Mutating a minibinder against a COX assembly protein

Target, a mitochondrial COX assembly protein from Pancrustacea: MSGPYKNRGGPHGLGDPDDKSLRKVESNVLVPKKMREIARIEKCTKEVEEFTKCCKESSYAMVVTCRPQNTDLWDCMGKWFKDEEFRERCTQEYLVERTEYRRTGLTKKQRSMQQEAPIA

Starting binder, 66 residues: NRALTQRMADFLFEAEFSDMSEAEAIRRLRRLVRSMLAEAPESEKEQLRAAGRAALDFIREEFRRQ

Structure prediction before any mutation:
């Protein structure tokens, strides 16, 4: 799988695509970042919607007026941040994206741009 | 001002879930409020200062709860 590259850093020098281990920064920073992104979209959708709606209605007063909605959002996100099964799912999704990056040399955004319309 | 209100809401999202310390969140809040005050009409500045104080209180309470 690895090419004849120096130090066996994978086909693009970005790391071995078949390595499934996590570095400390990945465990402590990048996986938690992914957890926050996914929870906001998939787990706490109602809380995000309610906070956003309240903010639109309240101008500068939103910090006070929407405090209950903001607290509900913090509580929801905190719950999922502590969920081990959710963390494991997000870890696996992170690893899949990392494997694709190491294999192709392209980020998820760059791959999406290649799949869209050609340069006009 | 809706653009300024959205910036504050976005910040409160970020602070809740960042790896930053309480001290760093407070520094970023102060920087944000200063920037917003520079853009805000004079008639809105007192409200914006009050919003900044309320946001500081919220951040301190949330870090204490966690």
């Amino acid at each position: 799988m690895s090419g004849p590259y120096k130090n066996r850093g994978g086909p693009h020098g970005l790391g071995d695509p078949d390595d499934k281990s996590l570095r400390k920064v990945e465990s402590n920073v990048l996986v938690p970042k992914k957890m926050r992104e996914i929870a906001r979209i998939e787990k706490c959708t109602k809380e995000v919607e309610e906070f956003t709606k309240c903010c639109k209605e309240s101008s500068y007063a939103m910090v006070v007026t929407c405090r209950p909605q903001n607290t509900d959002l913090w509580d929801c996100m905190g719950k999922w941040f502590k969920d081990e099964e959710f963390r494991e799912r997000c870890t696996q999704e992170y690893l899949v994206e990392r494997t694709e990056y190491r294999r192709t040399g392209l980020t998820k955004k760059q791959r999406s741009m290649q799949q869209e319309a050609p340069i006009a | 001002n809706r653009a300024l209100t959205q910036r504050m809401a976005d910040f409160l999202f970020e602070a809740e879930f960042s790896d930053m310390s309480e001290a760093e969140a407070i520094r970023r809040l102060r920087r944000l409020v200063r920037s917003m005050l520079a853009e805000a009409p004079e008639s809105e500045k007192e409200q914006l200062r009050a919003a900044g104080r309320a946001a500081l209180d919220f951040i301190r309470e949330e870090f204490r709860r966690q």

The structures and binding effects described here all come from computation, and none is measured.

The site is a mostly helical surface of the target. At one end, target Y60 meets binder L4 from helix 1 and E44, Q47 and L48 from helix 3. Further along, binder A9, F13 and F17 face a largely nonpolar patch that includes target V48, F51, L73 and M77, bordered by R36 and R40. Target W74 lies against binder E16, F17, F58 and E62, and target D75 forms a salt bridge with binder R65. Each step mutates the running best, initially the starting binder, and a mutation is carried forward only if it improves the prediction.

1. What does E62L do? Binder E62, in helix 3, rests against target W74, close to the like charge of target D75. Result: The variant underperforms the starting binder in silico by a wide margin. It cannot be placed on the target with confidence. Leucine removes a possible repulsion, but the glutamate apparently supplies something that a nonpolar side chain cannot.

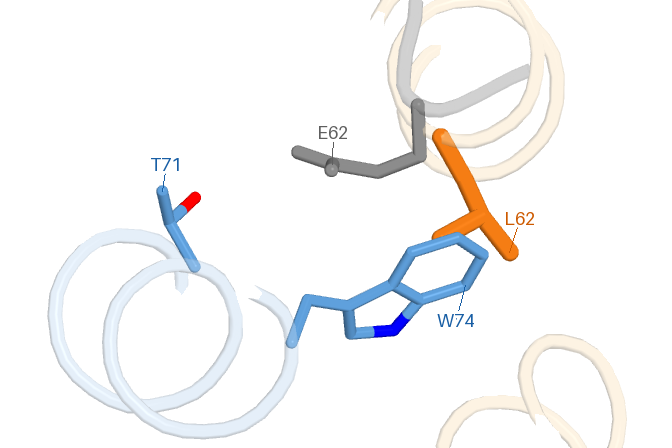
E62L, laid onto the earlier design's pose, with the old side chain gray, the new one orange, and target T71 and W74 blue. These views use one predicted model apiece and draw its polar contacts as dashes; only those that persist from model to model count as bonds in the text.

2. How does Q66I fare? Binder Q66 is the last residue of the chain and has no consistent contact with the target. Result: This is a much poorer predicted binder, with no reliable bound arrangement. The contacts do not explain the loss, although an exposed chain end may suit a polar residue better.

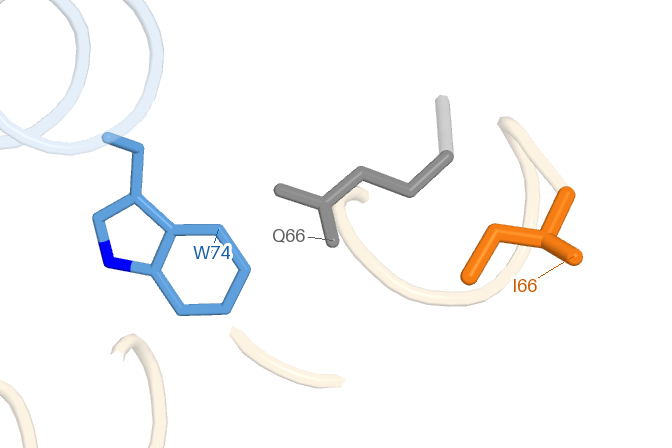
Q66I, laid onto the earlier design's pose, with target W74.

3. What follows from E44M? Binder E44, in helix 3, lies against target Y60 and hydrogen-bonds to it. Result: The mutant greatly underperforms in silico. Its position on the target becomes uncertain. Methionine is long enough to reach the ring but is a poor hydrogen-bond acceptor, which suggests that the polar interaction matters.

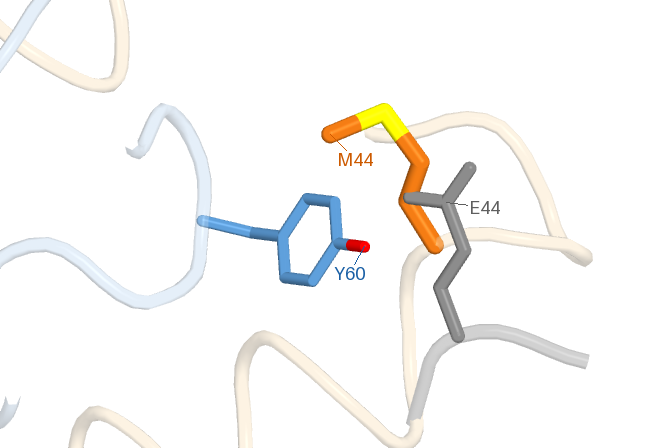
E44M beside target Y60.

4. Does A40L change the prediction? Binder A40 sits in the loop before helix 3, without a lasting target contact. Result: A40L is a poorer predicted binder than the running best. No dependable complex emerges, and there is no lost contact of A40 to blame. A larger side chain might disturb the loop.

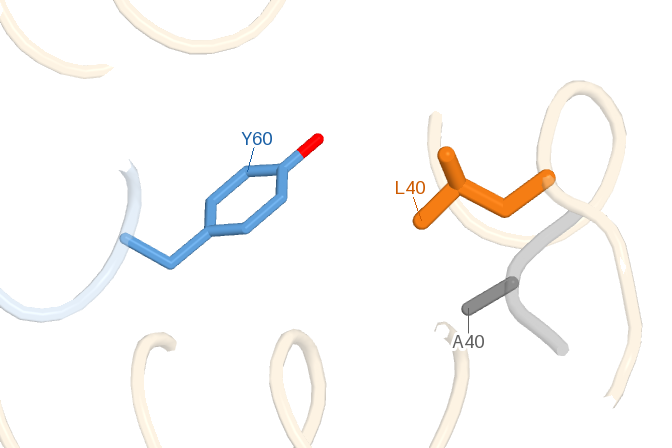
A40L, shown with target Y60.

5. What is the effect of F13L? Binder F13, in helix 1, touches target R40, V48 and L73. Result: The variant outperforms the starting binder in silico and becomes the running best. Leucine keeps target R40 and L73 and meets F51 in place of V48, while binder A9 gains contact with target C55. A smaller hydrophobic side chain probably lets the helix settle more comfortably into this patch.

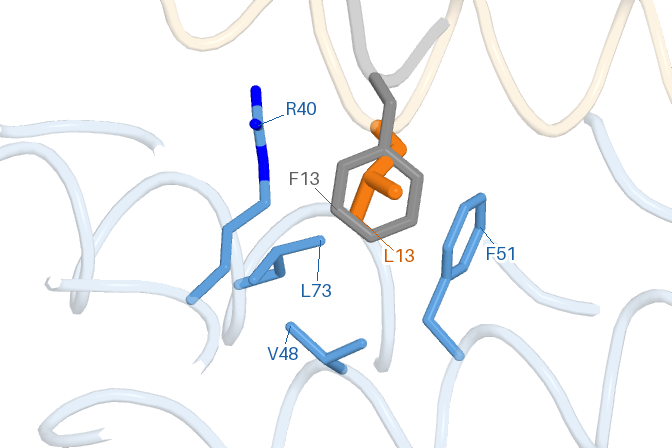
F13L among target R40, V48, F51 and L73.

6. What happens with E62R? In the running best, binder E62 hydrogen-bonds to target T71, still touching W74 and lying near D75. Result: The charge reversal gives a far poorer predicted binder. Arginine could in principle pair with target D75, but no trustworthy placement is found. Losing the glutamate's hydrogen bond may outweigh any attraction gained.

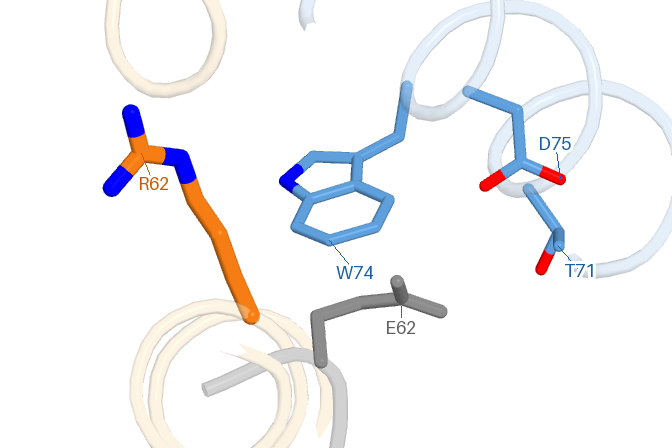
E62R with target T71, W74 and D75.

7. How does the design respond to F63A? Binder F63, late in helix 3, leans on target W74. Result: It underperforms heavily in silico. Alanine makes no steady contact with the target, and a new contact between binder F17 and target W74 does not compensate. The large ring at position 63 likely helps cover the tryptophan and may also support the binder's own fold.

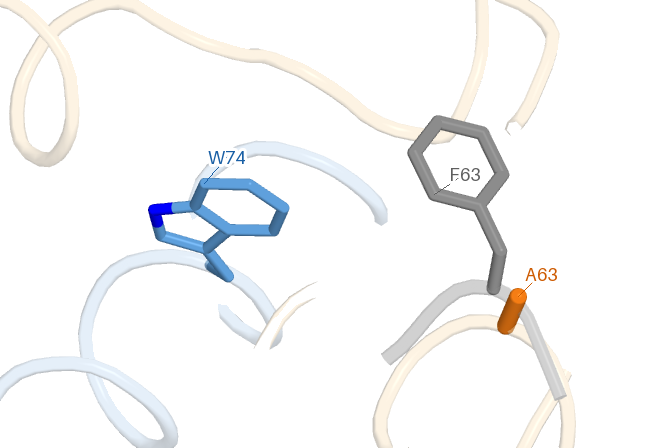
F63A next to target W74.

8. What comes of F58L? Binder F58, in helix 3, spans target R67, N70, T71 and W74. Result: F58L is a much poorer predicted binder, and its docking is unresolved. Leucine is still hydrophobic, so the loss points to a need for the broad, flat shape of phenylalanine along this target helix.

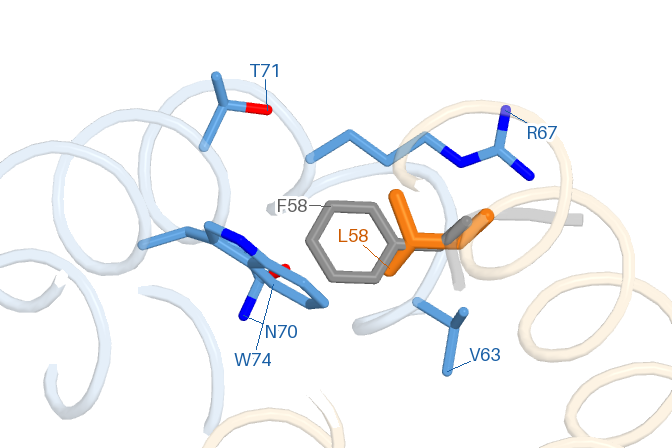
F58L with target V63, R67, N70, T71 and W74.

9. How does E44L compare with the running best? Binder E44 still contacts target Y60 and shares a hydrogen bond with it. Result: The variant underperforms by a large margin in silico. No bound geometry is predicted with confidence. Leucine and methionine differ in shape yet fare alike, so the missing carboxylate is the likely common cause.

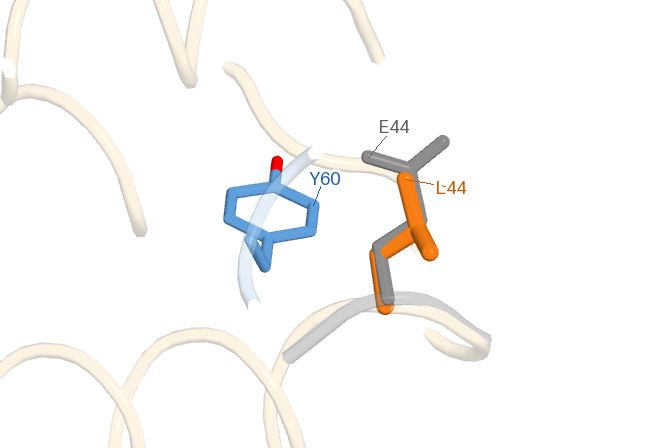
E44L, laid onto the earlier design's pose, with target Y60.

10. What does Q47V do? Binder Q47, about a turn beyond E44, also lies against target Y60. Result: A far poorer predicted binder emerges, with no well-defined place on the target. Valine is shorter than glutamine and less favorable in a helix, so it may both fall short of the tyrosine and unsettle helix 3.

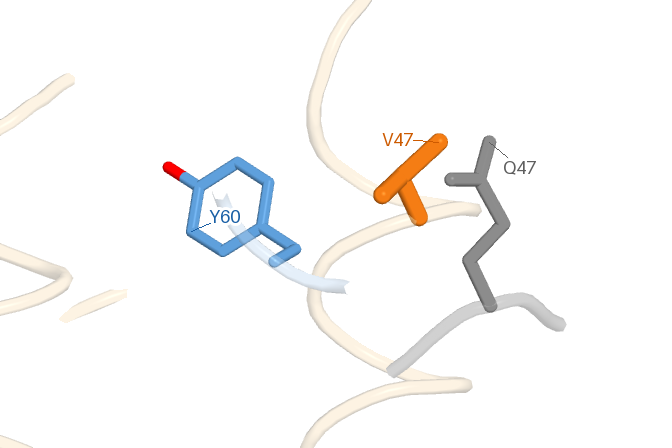
Q47V beside target Y60.

11. Where does E62K lead? It replaces the binder glutamate that hydrogen-bonds to target T71 and touches W74 near D75. Result: The mutant underperforms in silico, though less severely than E62R. Lysine stays against target W74 but lacks the bond to T71, and binder F17 gains a backbone hydrogen bond to target R36. With leucine, arginine and lysine all behind glutamate, its polar interactions seem worth the nearby like charge.

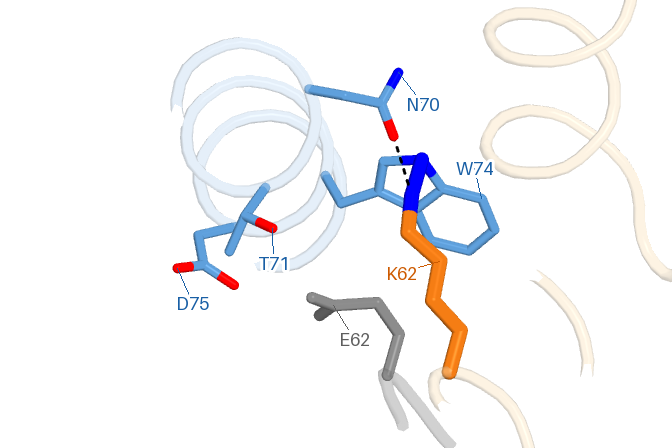
E62K with target N70, T71, W74 and D75.

12. Does N1S make a difference? Binder N1, at the start of the chain, only grazes target Y60. Result: N1S is a better predicted binder and joins F13L in the running best. Serine has the same faint contact, and the changes lie elsewhere. Binder E16 moves from target W74 to R36, binder F17 does the reverse, and binder L13 loses target L73. Serine may favor the start of helix 1, but its own contacts do not explain the gain.

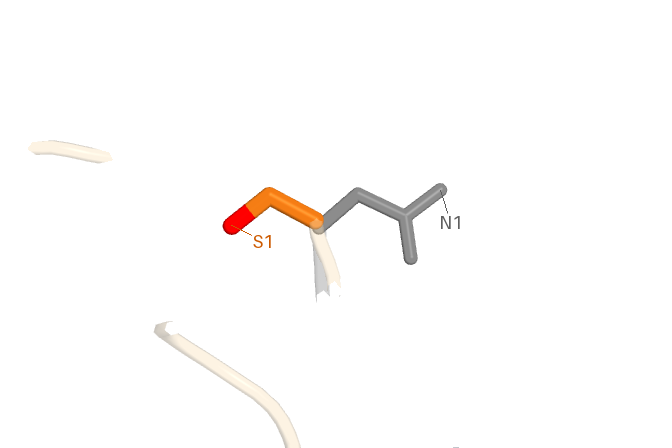
N1S, with no target residue near enough to be drawn.

13. What about S1R? Binder S1 makes only glancing contact with target Y60. Result: In silico, the variant greatly underperforms the running best. Arginine adds a hydrogen bond to target S59, while binder M8 loses its contact with target V63. A long, charged residue here may shift helix 1, so an added hydrogen bond need not mean a net gain.

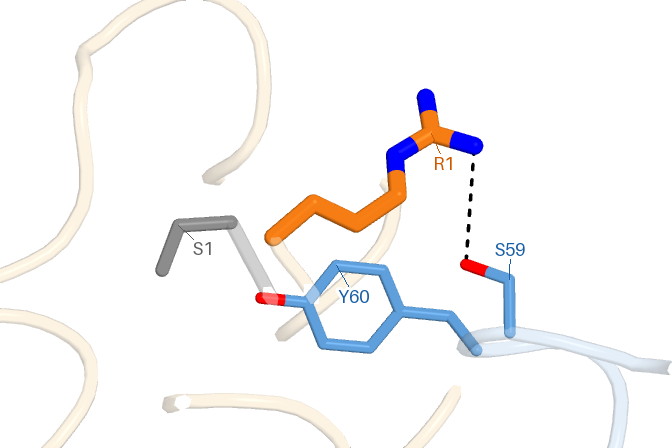
S1R with target S59 and Y60.

14. How does F58T fare? The ring of binder F58 still lies across target R67, N70, T71 and W74. Result: Threonine makes a much poorer predicted binder. The complex cannot be modelled reliably. This small, branched side chain probably leaves most of the surface under the ring uncovered.

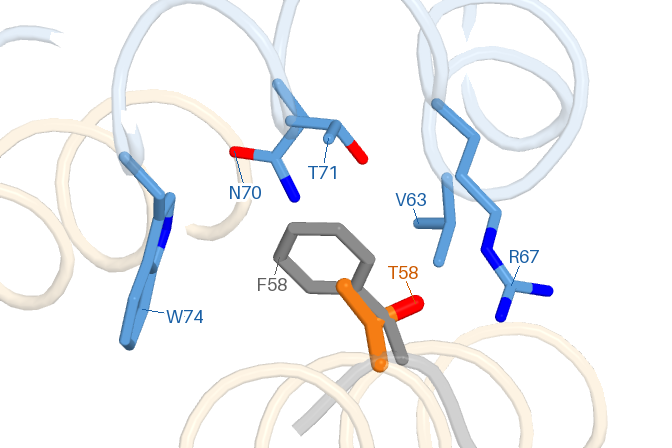
F58T facing target V63, R67, N70, T71 and W74.

15. What is the effect of F58E? Binder F58 contacts the positively charged target R67 as well as N70, T71 and W74. Result: The mutant underperforms sharply in silico, and its binding mode is uncertain. A possible charge pair with target R67 appears to be no substitute for the ring. Nonpolar, polar and acidic replacements all fall short, consistent with a need for aromatic bulk.

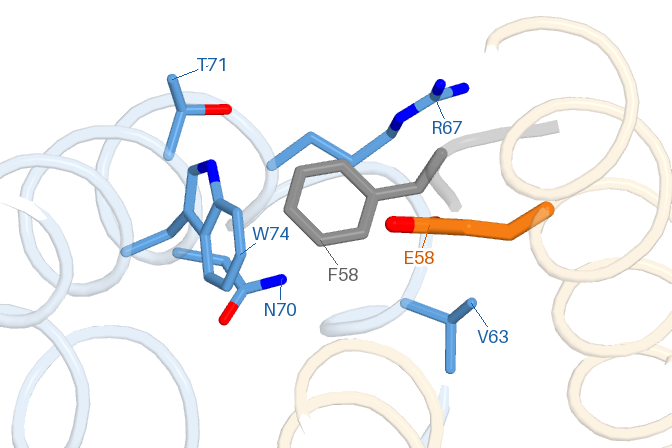
F58E alongside target V63, R67, N70, T71 and W74.

16. What happens with E16A? Binder E16, near the end of helix 1, now lies against target R36 and forms a salt bridge with it. Result: The variant outperforms the running best in silico by a wide margin, and E16A is carried forward. Alanine nestles against target L73 and W74. Binder L13 regains target L73, and binder F17 leaves target W74 for R40 and C44. Binder M8 and L12 lose contact with target V63 and M62, respectively. A small, helix-favoring residue likely lets this end of the helix sit closer to the nonpolar patch, which may be worth more than an exposed salt bridge.

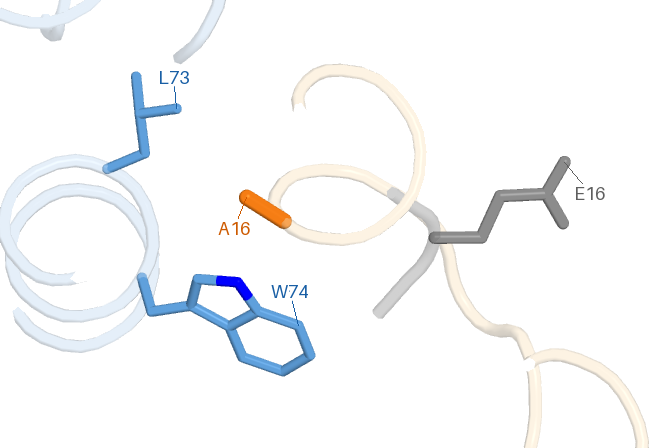
E16A, with the old binder laid onto the new pose, beside target L73 and W74.

17. What follows from T5G? Binder T5, early in helix 1, rests on target S59 and Y60. Result: T5G is a far poorer predicted binder. Glycine merely brushes target S59, Y60 and M62. Binder S1 and L4 gain contacts with target Y60, and binder L12 with target M62, but the hydrogen bonds from binder A54 to target R67 and binder E62 to target T71 disappear. Removing the side chain probably costs both packing and helix stability.

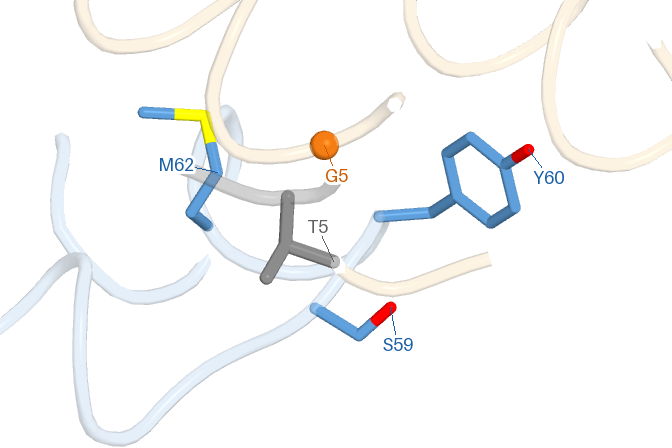
T5G with target S59, Y60 and M62.

18. How does T5I compare? It replaces the same binder threonine, which contacts target S59 and Y60. Result: The variant performs about the same in silico, and the running best is retained. Isoleucine keeps both contacts and adds target M62. Binder R2 gains hydrogen bonds to the backbone of target C55 and S58, and binder L4 meets target Y60, while binder A9 loses target M62 and binder A54 loses its bond to target R67. Taken with T5G, this suggests that side-chain bulk matters here more than the hydroxyl.

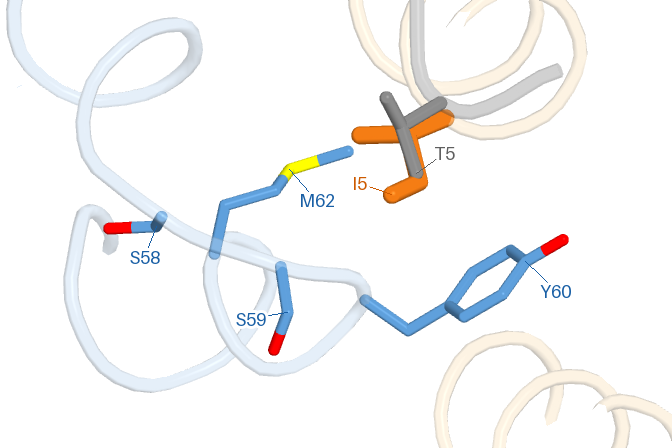
T5I with target S58, S59, Y60 and M62.

The best design overall comes from step 16 and carries N1S, F13L and E16A. It is a far better predicted binder than the start, and its interface is modelled with confidence.

Final binder: SRALTQRMADFLLEAAFSDMSEAEAIRRLRRLVRSMLAEAPESEKEQLRAAGRAALDFIREEFRRQ

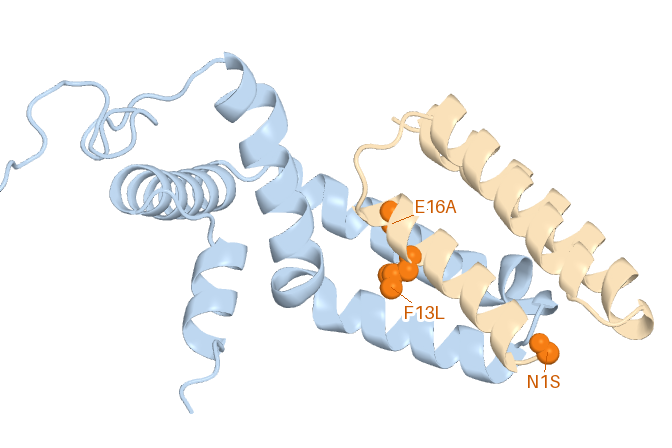
The whole final complex, with the target pale blue, the binder pale orange and the side chains that differ from the start as orange spheres.

On helix 1, the predictions favor a closely fitting nonpolar face. Binder L13 sits against target V48, F51 and L73, and the small A16 against target L73 and W74, preferred to phenylalanine and glutamate respectively. Binder F17, which is not varied, reaches target R40, C44, V48, L73 and M77. Binder position 5 accepts threonine or isoleucine, and position 1 does best with serine among the residues tried.

On helix 3, they favor polar side chains around target Y60 and aromatic ones around target W74. That means a hydrogen-bonding glutamate at binder position 44, glutamine at 47, and phenylalanine at both 58 and 63. Glutamate is also preferred at binder position 62, where it bonds to target T71, while the untested binder R65 pairs with target D75.

The changes to avoid, according to these predictions, are removing the rings at binder positions 58 and 63, putting nonpolar residues at 44, 47, 62 or 66, placing a positive charge at 1 or 62, and introducing glycine at 5 or leucine at 40.